The target is a bacterial aminoalkylphosphonate N-acetyltransferase.

Target sequence: MQTAPLDFRLATRADEAALIALMRDFYAEDKIEFDDARVRRGADALLADPRNGEVLLWLDEAGQVVGYAVIVMGFSLEQGGHFVLLDELYLGPNARGRGRGKQALAICEQRARGRGVSRLRLEVNRHNELARRLYLATGYIDDTRDLLTLPLDHPRSEGVL

Starting minibinder sequence: MSSEFYNEITDEELDAMLENPEFFKELAETNPAFKELLKEAIYYYEMWGDDFLDIIVDALVEKYNLDLSEEEKEEFKERFKEFYESQ

Folding the sequences together gives this model.
Amino acid sequence: MQTAPLDFRLATRADEAALIALMRDFYAEDKIEFDDARVRRGADALLADPRNGEVLLWLDEAGQVVGYAVIVMGFSLEQGGHFVLLDELYLGPNARGRGRGKQALAICEQRARGRGVSRLRLEVNRHNELARRLYLATGYIDDTRDLLTLPLDHPRSEGVL
Amino acid sequence: MSSEFYNEITDEELDAMLENPEFFKELAETNPAFKELLKEAIYYYEMWGDDFLDIIVDALVEKYNLDLSEEEKEEFKERFKEFYESQ
Repeated sequence: MQTAPLDFRLATRADEAALIALMRDFYAEDKIEFDDARVRRGADALLADPRNGEVLLWLDEAGQVVGYAVIVMGFSLEQGGHFVLLDELYLGPNARGRGRGKQALAICEQRARGRGVSRLRLEVNRHNELARRLYLATGYIDDTRDLLTLPLDHPRSEGVL
Repeated sequence: MSSEFYNEITDEELDAMLENPEFFKELAETNPAFKELLKEAIYYYEMWGDDFLDIIVDALVEKYNLDLSEEEKEEFKERFKEFYESQ
């Protein structure tokens, strides 16, 4: 059976409400806490400045937005300077099937190459065993590092130090 | 020592999975680790199609320390596809 290729368009500021709704769906499905204020701050910043990256909106055959991906620019001396991070990749339940996940990942790779970087990175949750295997099978390399976060948007509790 | 292997798959369970696609659901009812892996397998098979089948098999072989022949791997993939299509 032949299926239409997955299509996309880049999000603009006009798409913010739709993007936030999709992110809420994704975070709920993946059991990630959805902090509306933090997510809106990030989305505003990303959509305002294409130097930070881009949001791809996946389109069905009727042209309706059915998912999204976020790629962002990073910088690391170890990575040789600028690199691209595939920050989020989501297809809604009605858009899944027919190998569309594979197509979405290939499009994100194409977009990253178009930005002139030599490295595309991603993070995968530890409990997503098969996703990790998928990315390794695709050619991703496990850097064997943890990513640790210190919140900086509030003072530390008294007595911590 | 033996009761701490909740996540193991017995030879009888493996044989049942290779023979009967309905056994995937039955095993998930008594093996929580398999239940979670099966949920992930269904989700990514839907997303990626048949290209994902080798990844599912390899994950099971590694997770449960299975010794599957190449023929048994192909049988597993066929049973998984039949299971997926039956739900």

Every structure and binding change described here is a computed prediction, not a laboratory measurement.

Q: The first round makes Asp51Ser in a binder loop, where the aspartate forms a salt bridge with target Lys102. Which way does predicted affinity move?

A: Downward. Serine only grazes Lys102, and losing the charge pair is the likely cost. The starting design remains the template, the best design so far, on which each new mutation is made.

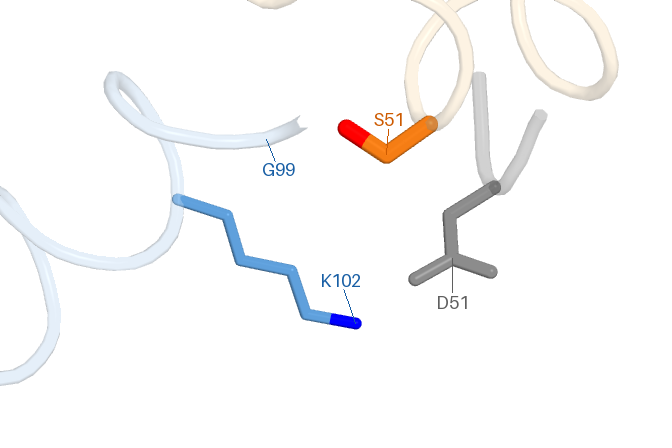
Asp51Ser near target Gly99 and Lys102, with the old side chain gray, the new one orange and target residues blue. Dashes in these pictures mark polar contacts in a single prediction; some don't hold up in repeat predictions, and the text doesn't count them.

Q: Leu37, in the binder's third helix, rests against target Leu130. Is Leu37Tyr worth pursuing for binding?

A: No, it is predicted to bind worse. Tyrosine still meets Leu130, but binder Glu40 and Glu46 lose their packing against target Glu129 and Arg96, respectively. The larger ring may disturb how the helix sits.

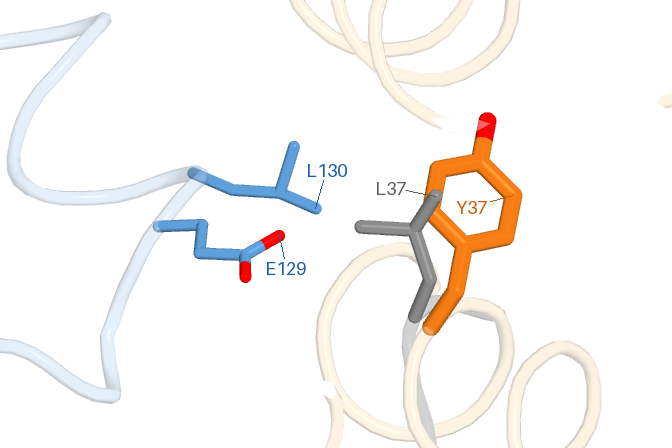
Leu37Tyr beside target Glu129 and Leu130.

Q: In the binder's fourth helix, Ile55 lies against target Arg133 and Leu134, and Lys63 forms a salt bridge with target Glu129. Do Ile55Tyr and Lys63Tyr together reduce predicted affinity?

A: Yes, sharply. The binder can no longer be placed reliably, so its new contacts are unknown. Crowding at position 55 and the removal of a charge pair are both plausible causes.

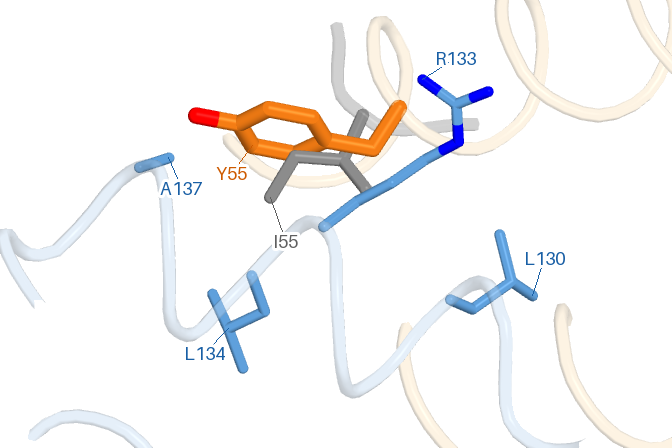
Ile55Tyr with target Leu130, Arg133, Leu134 and Ala137.

Q: The next round combines Tyr43Gln and Ile55Trp. Binder Tyr43, in the third helix, brushes target Glu29 and Arg96, while Ile55 contacts target Arg133 and Leu134. Is the predicted effect on binding a gain, a loss or neutral?

A: A large loss, again with no trustworthy bound arrangement. Both variants with a big ring at position 55 fare badly, which suggests limited room there, although neither tests that mutation alone.

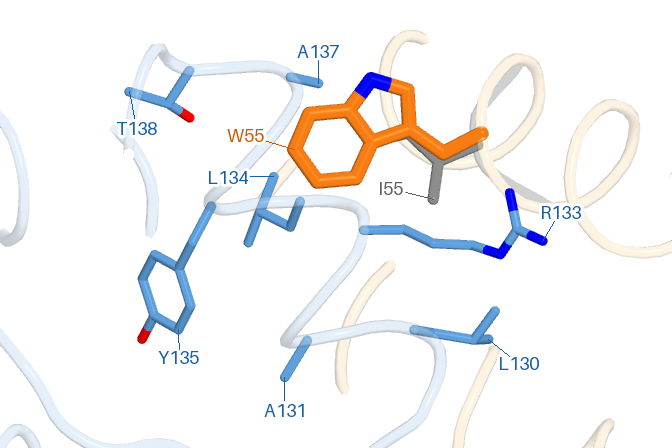
Ile55Trp, laid onto the template's pose, among target Leu130, Arg133, Leu134 and their neighbours.

Q: Binder Leu37 touches target Leu130, and Tyr43 skims target Glu29 and Arg96. Can you tell whether Leu37Phe with Tyr43Asp improves or worsens modelled binding?

A: It worsens it. Phe37 keeps the Leu130 contact, but Asp43 finds no stable partner. Binder Met47 loses a backbone hydrogen bond to target Arg100, and binder Lys63 its salt bridge to target Glu129. Either mutation could be responsible.

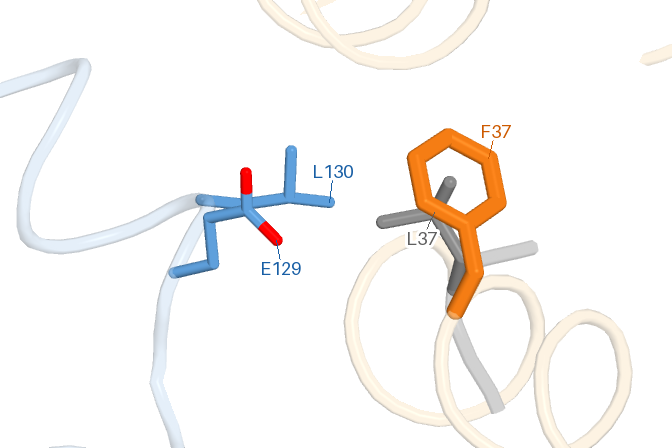
Leu37Phe next to target Glu129 and Leu130.

Q: Glu46, in the binder's third helix, leans on target Arg96. In which direction does computed affinity move with Glu46Arg?

A: Upward, and this variant becomes the template. Arg46 packs against target Gly97 and makes a backbone-to-backbone hydrogen bond with target Gly99. The binder shifts: its Tyr44 gains a hydrogen bond to target Asn128 and contact with Leu130, and its Met47 gains a backbone bond to target Lys102. In exchange, binder Leu37 leaves Leu130, and binder Glu40 loses its packing on Asn128 and its bond to the target's Glu129 backbone.

Charge alone would argue against an arginine near Arg96, so the benefit probably comes from the way the whole helix resettles.

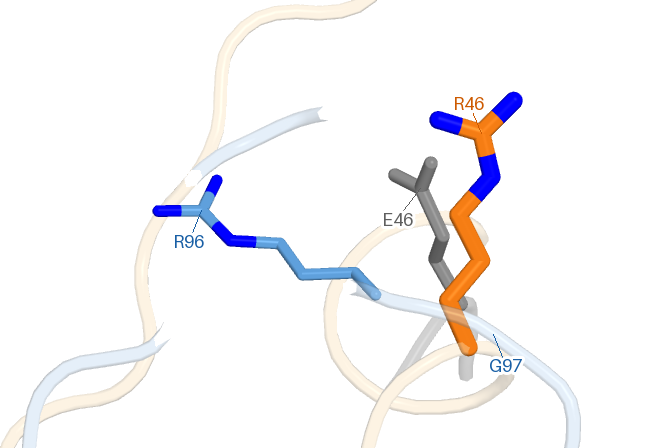
Glu46Arg with target Arg96 and Gly97.

Q: Gly49, in the loop after that binder helix, only just reaches target Gly99. Is the Gly49Glu variant worth pursuing?

A: No, its predicted binding is much worse. Glutamate contacts target Arg98, and the binder moves. Its Trp48 gains target Lys102 but loses Thr138, and its Met47 loses both packing on target Gly101 and the backbone bond to Lys102. Glycine may permit a loop shape that larger residues resist.

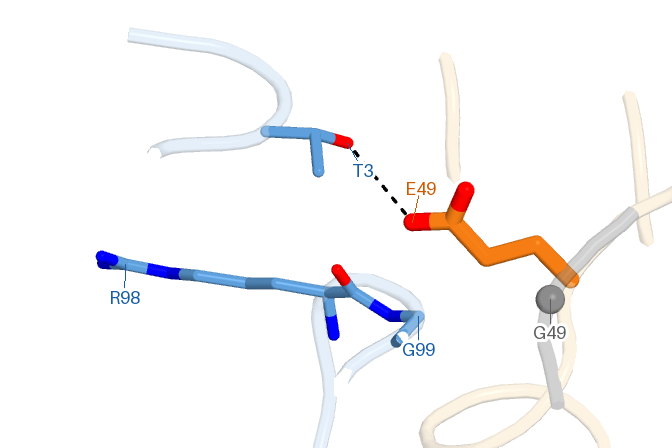
Gly49Glu with target Thr3, Arg98 and Gly99.

Q: Leu60, in the binder's fourth helix, sits against target Leu130 in this template. Does Leu60Met reduce the expected affinity?

A: Yes, greatly. Methionine makes no lasting target contact. Binder Glu40 picks up Leu130, but binder Ala59 loses it, and binder Trp48 and Phe52 both come away from target Thr138. Branched leucine seems to hold this patch together in a way that flexible methionine cannot, though both are hydrophobic.

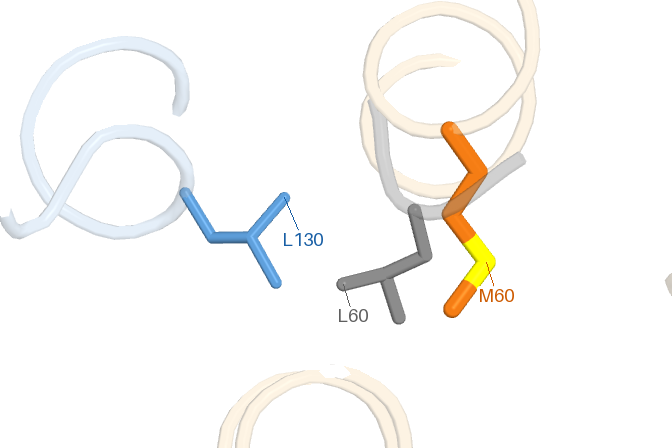
Leu60Met beside target Leu130.

Q: Binder Tyr43 now packs against target Arg96. How would you label Tyr43Asp on its own: gain, loss or neutral?

A: A predicted loss. Aspartate has no steady hold on the target, despite the nearby arginine. The binder shifts, restoring contacts of its Glu40 with target Glu129 and Leu130, but its Tyr44 and Arg46 lose their hydrogen bonds to target Asn128 and Gly99. Arg96 apparently benefits more from a broad ring here than from a short acid.

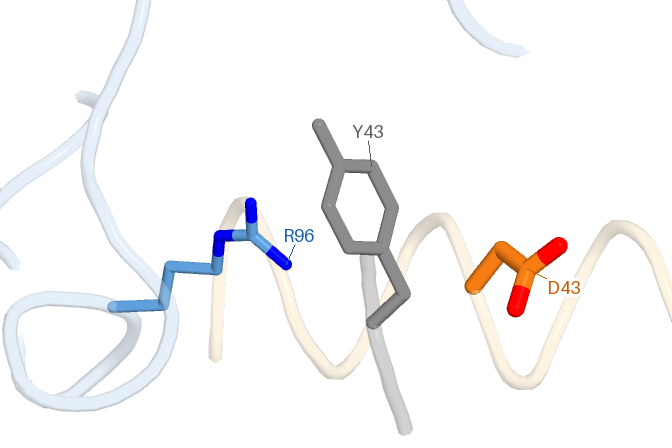
Tyr43Asp beside target Arg96.

Q: In the binder's fourth helix, Ile56 touches target Leu130 and Glu62 forms a salt bridge with target Arg133. Does Ile56Thr with Glu62Gln improve or worsen predicted binding?

A: It worsens it. Thr56 still reaches Leu130, while Gln62 has no consistent contact. The missing salt bridge is one likely cost and a polar side chain against leucine is another, but this round cannot separate them.

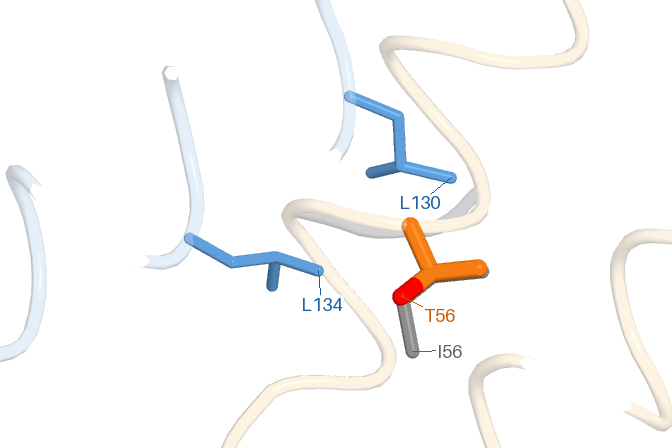
Ile56Thr with target Leu130 and Leu134.

Q: Return to binder Gly49 and its faint contact with target Gly99. Which way does Gly49Tyr move modelled affinity?

A: Steeply downward. Tyrosine lies against target Arg96 and Gly97, and the binder repositions. Its Leu37 and Glu40 recover contacts from the starting design, but its Tyr43 loses Arg96 and its Tyr44 loses target Leu130 and Leu134. Two very different side chains now displace the binder from this position, suggesting that glycine's small size or backbone freedom matters.

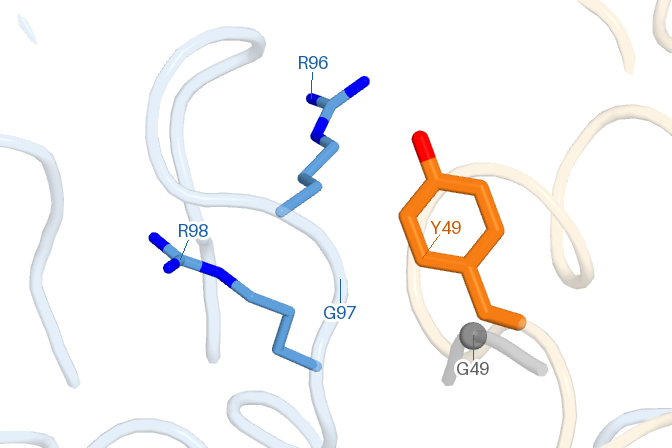
Gly49Tyr, with the old binder laid onto the new pose, near target Arg96, Gly97 and Arg98.

Q: Two binder loop residues change next. Asn20 has no regular target contact, while Phe52 touches target Lys102, Leu134, Ala137 and Thr138. Is Asn20Asp with Phe52Asp worth pursuing?

A: Yes, it is predicted to bind better, and both mutations enter the template. Asp52 keeps contact with Leu134 and takes over the Lys102 salt bridge from binder Asp51. Binder Trp48 trades Thr138 for Lys102, and binder Arg46 gains target Arg96. Asp20 still has no stable partner on the target, so the new charge pair is the more visible explanation, but neither mutation is tested alone.

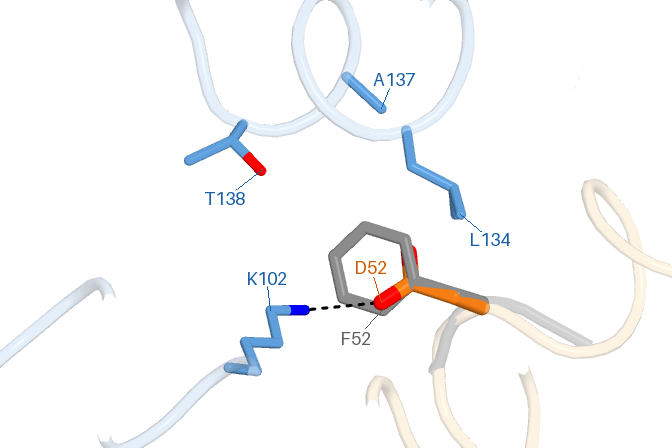
Phe52Asp with target Lys102, Leu134, Ala137 and Thr138.

Q: Binder Ser2, in a loop, grazes target Asp30. Met47, in the binder's third helix, nestles against target Leu91, Arg96 and Gly101, with backbone hydrogen bonds to Gly101 and Lys102. Do Ser2Asn and Met47Tyr reduce computed affinity?

A: Yes, by a lot. Asn2 makes no steady contact, yet Tyr47 keeps those of methionine and adds hydrogen bonds to Arg96 and the Leu91 backbone. The contacts do not explain the drop.

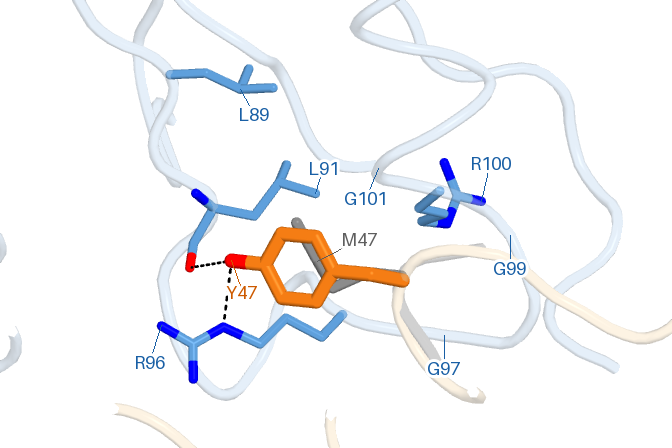
Met47Tyr among target Leu91, Arg96, Gly101 and nearby residues.

Q: Phe83, in the binder's fifth helix, has no sustained contact with the target. Is Phe83Tyr a gain, a loss or neutral for binding?

A: A predicted gain, so it joins the template. Tyr83 also stays off the target. Elsewhere, binder Ile56 gains target Leu134, while binder Glu8 loses a salt bridge to target Arg96 and binder Arg46 a backbone bond to target Gly97. These changes offer no clear explanation, and the effect may be indirect.

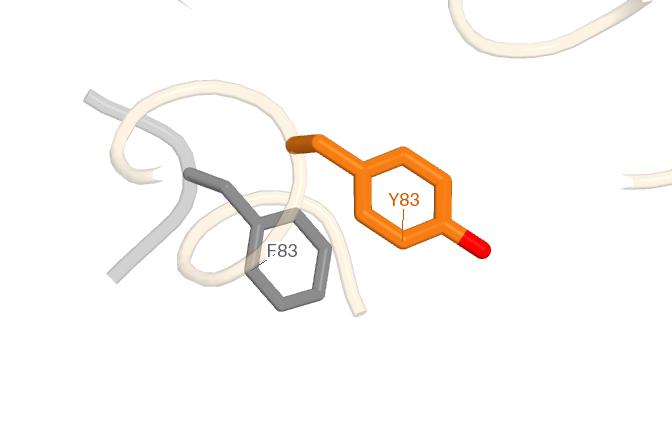
Phe83Tyr, with no target residue close enough to draw.

Q: Binder Asp52 pairs with target Lys102 and touches Leu134, and binder Glu62 pairs with target Arg133. Can you tell whether Asp52Gln with Glu62Trp improves or worsens predicted binding?

A: It worsens it. Gln52 retains only Leu134, and Trp62 rests on target Glu129. Binder Asp51 recovers its bridge to Lys102, while binder Ile56 loses target Leu130. Giving up the charge pairs at positions 52 and 62 probably outweighs that recovery, though each mutation's share is unknown.

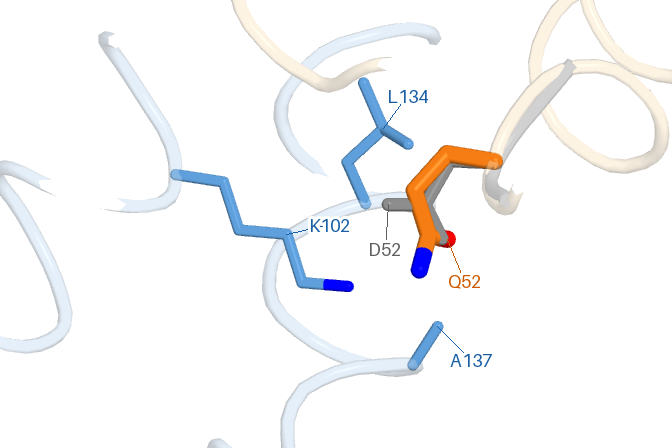
Asp52Gln with target Lys102, Leu134 and Ala137.

Q: Tyr44, in the binder's third helix, hydrogen-bonds to target Asn128 and lies across Leu130, Ala131 and Leu134. Where does expected affinity go with Tyr44Met?

A: Downward. Methionine keeps Leu130 and Ala131 but loses Leu134 and the hydrogen bond. Tyrosine likely suits this spot because it offers both a wide packing surface and a polar tip.

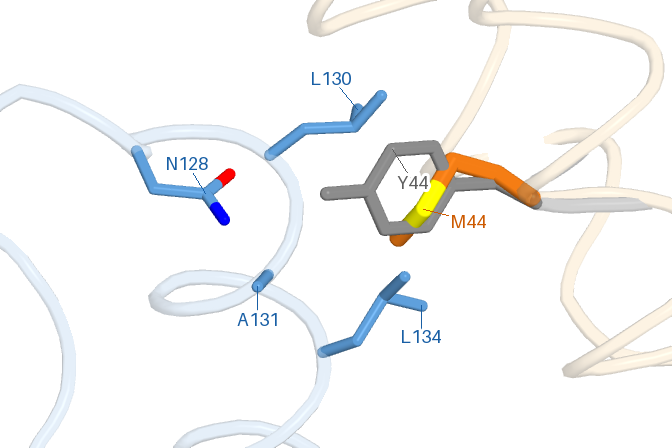
Tyr44Met with target Asn128, Leu130, Ala131 and Leu134.

The best design overall carries Asn20Asp, Glu46Arg, Phe52Asp and Phe83Tyr. It is predicted to bind far better than the start, with a confidently modelled interface.

Final sequence: MSSEFYNEITDEELDAMLEDPEFFKELAETNPAFKELLKEAIYYYRMWGDDDLDIIVDALVEKYNLDLSEEEKEEFKERFKEYYESQ

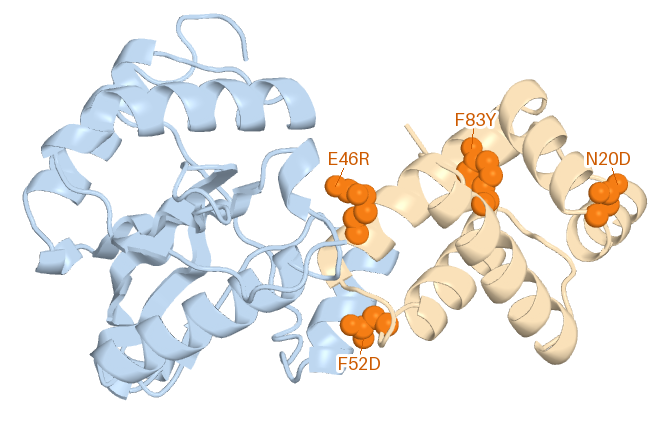
The final complex, with the target pale blue, the binder pale orange and the side chains that differ from the start as orange spheres.

What, then, does this target want from a binder? The predictions favor a helix laid against the target's stretch from Leu91 to Lys102. On the binder, that means a ring at 43 against target Arg96, arginine at 46 reaching target Pro93, Arg96 and Gly97, and methionine at 47 against target Leu91, with backbone hydrogen bonds to target Gly99, Gly101 and Lys102. Binder Trp48 supplies a large aromatic surface for target Lys102, Leu105, Leu134 and Tyr135.

They also favor covering the target's Leu130 and Leu134 patch with binder Tyr44, which bonds to target Asn128 as well, and with the aliphatic side chains of binder Ile55, Ile56, Ala59 and Leu60. Acids at binder positions 52 and 62 complement target Lys102 and Arg133.

The predictions argue against replacing binder Gly49, putting methionine at 44 or 60, or putting aspartate at 43. Less certainly, because those mutations come in pairs, they disfavor large rings at 47 and 55 and neutral replacements for the acids at 52 and 62. A new contact is best judged together with what the rest of the interface gives up for it.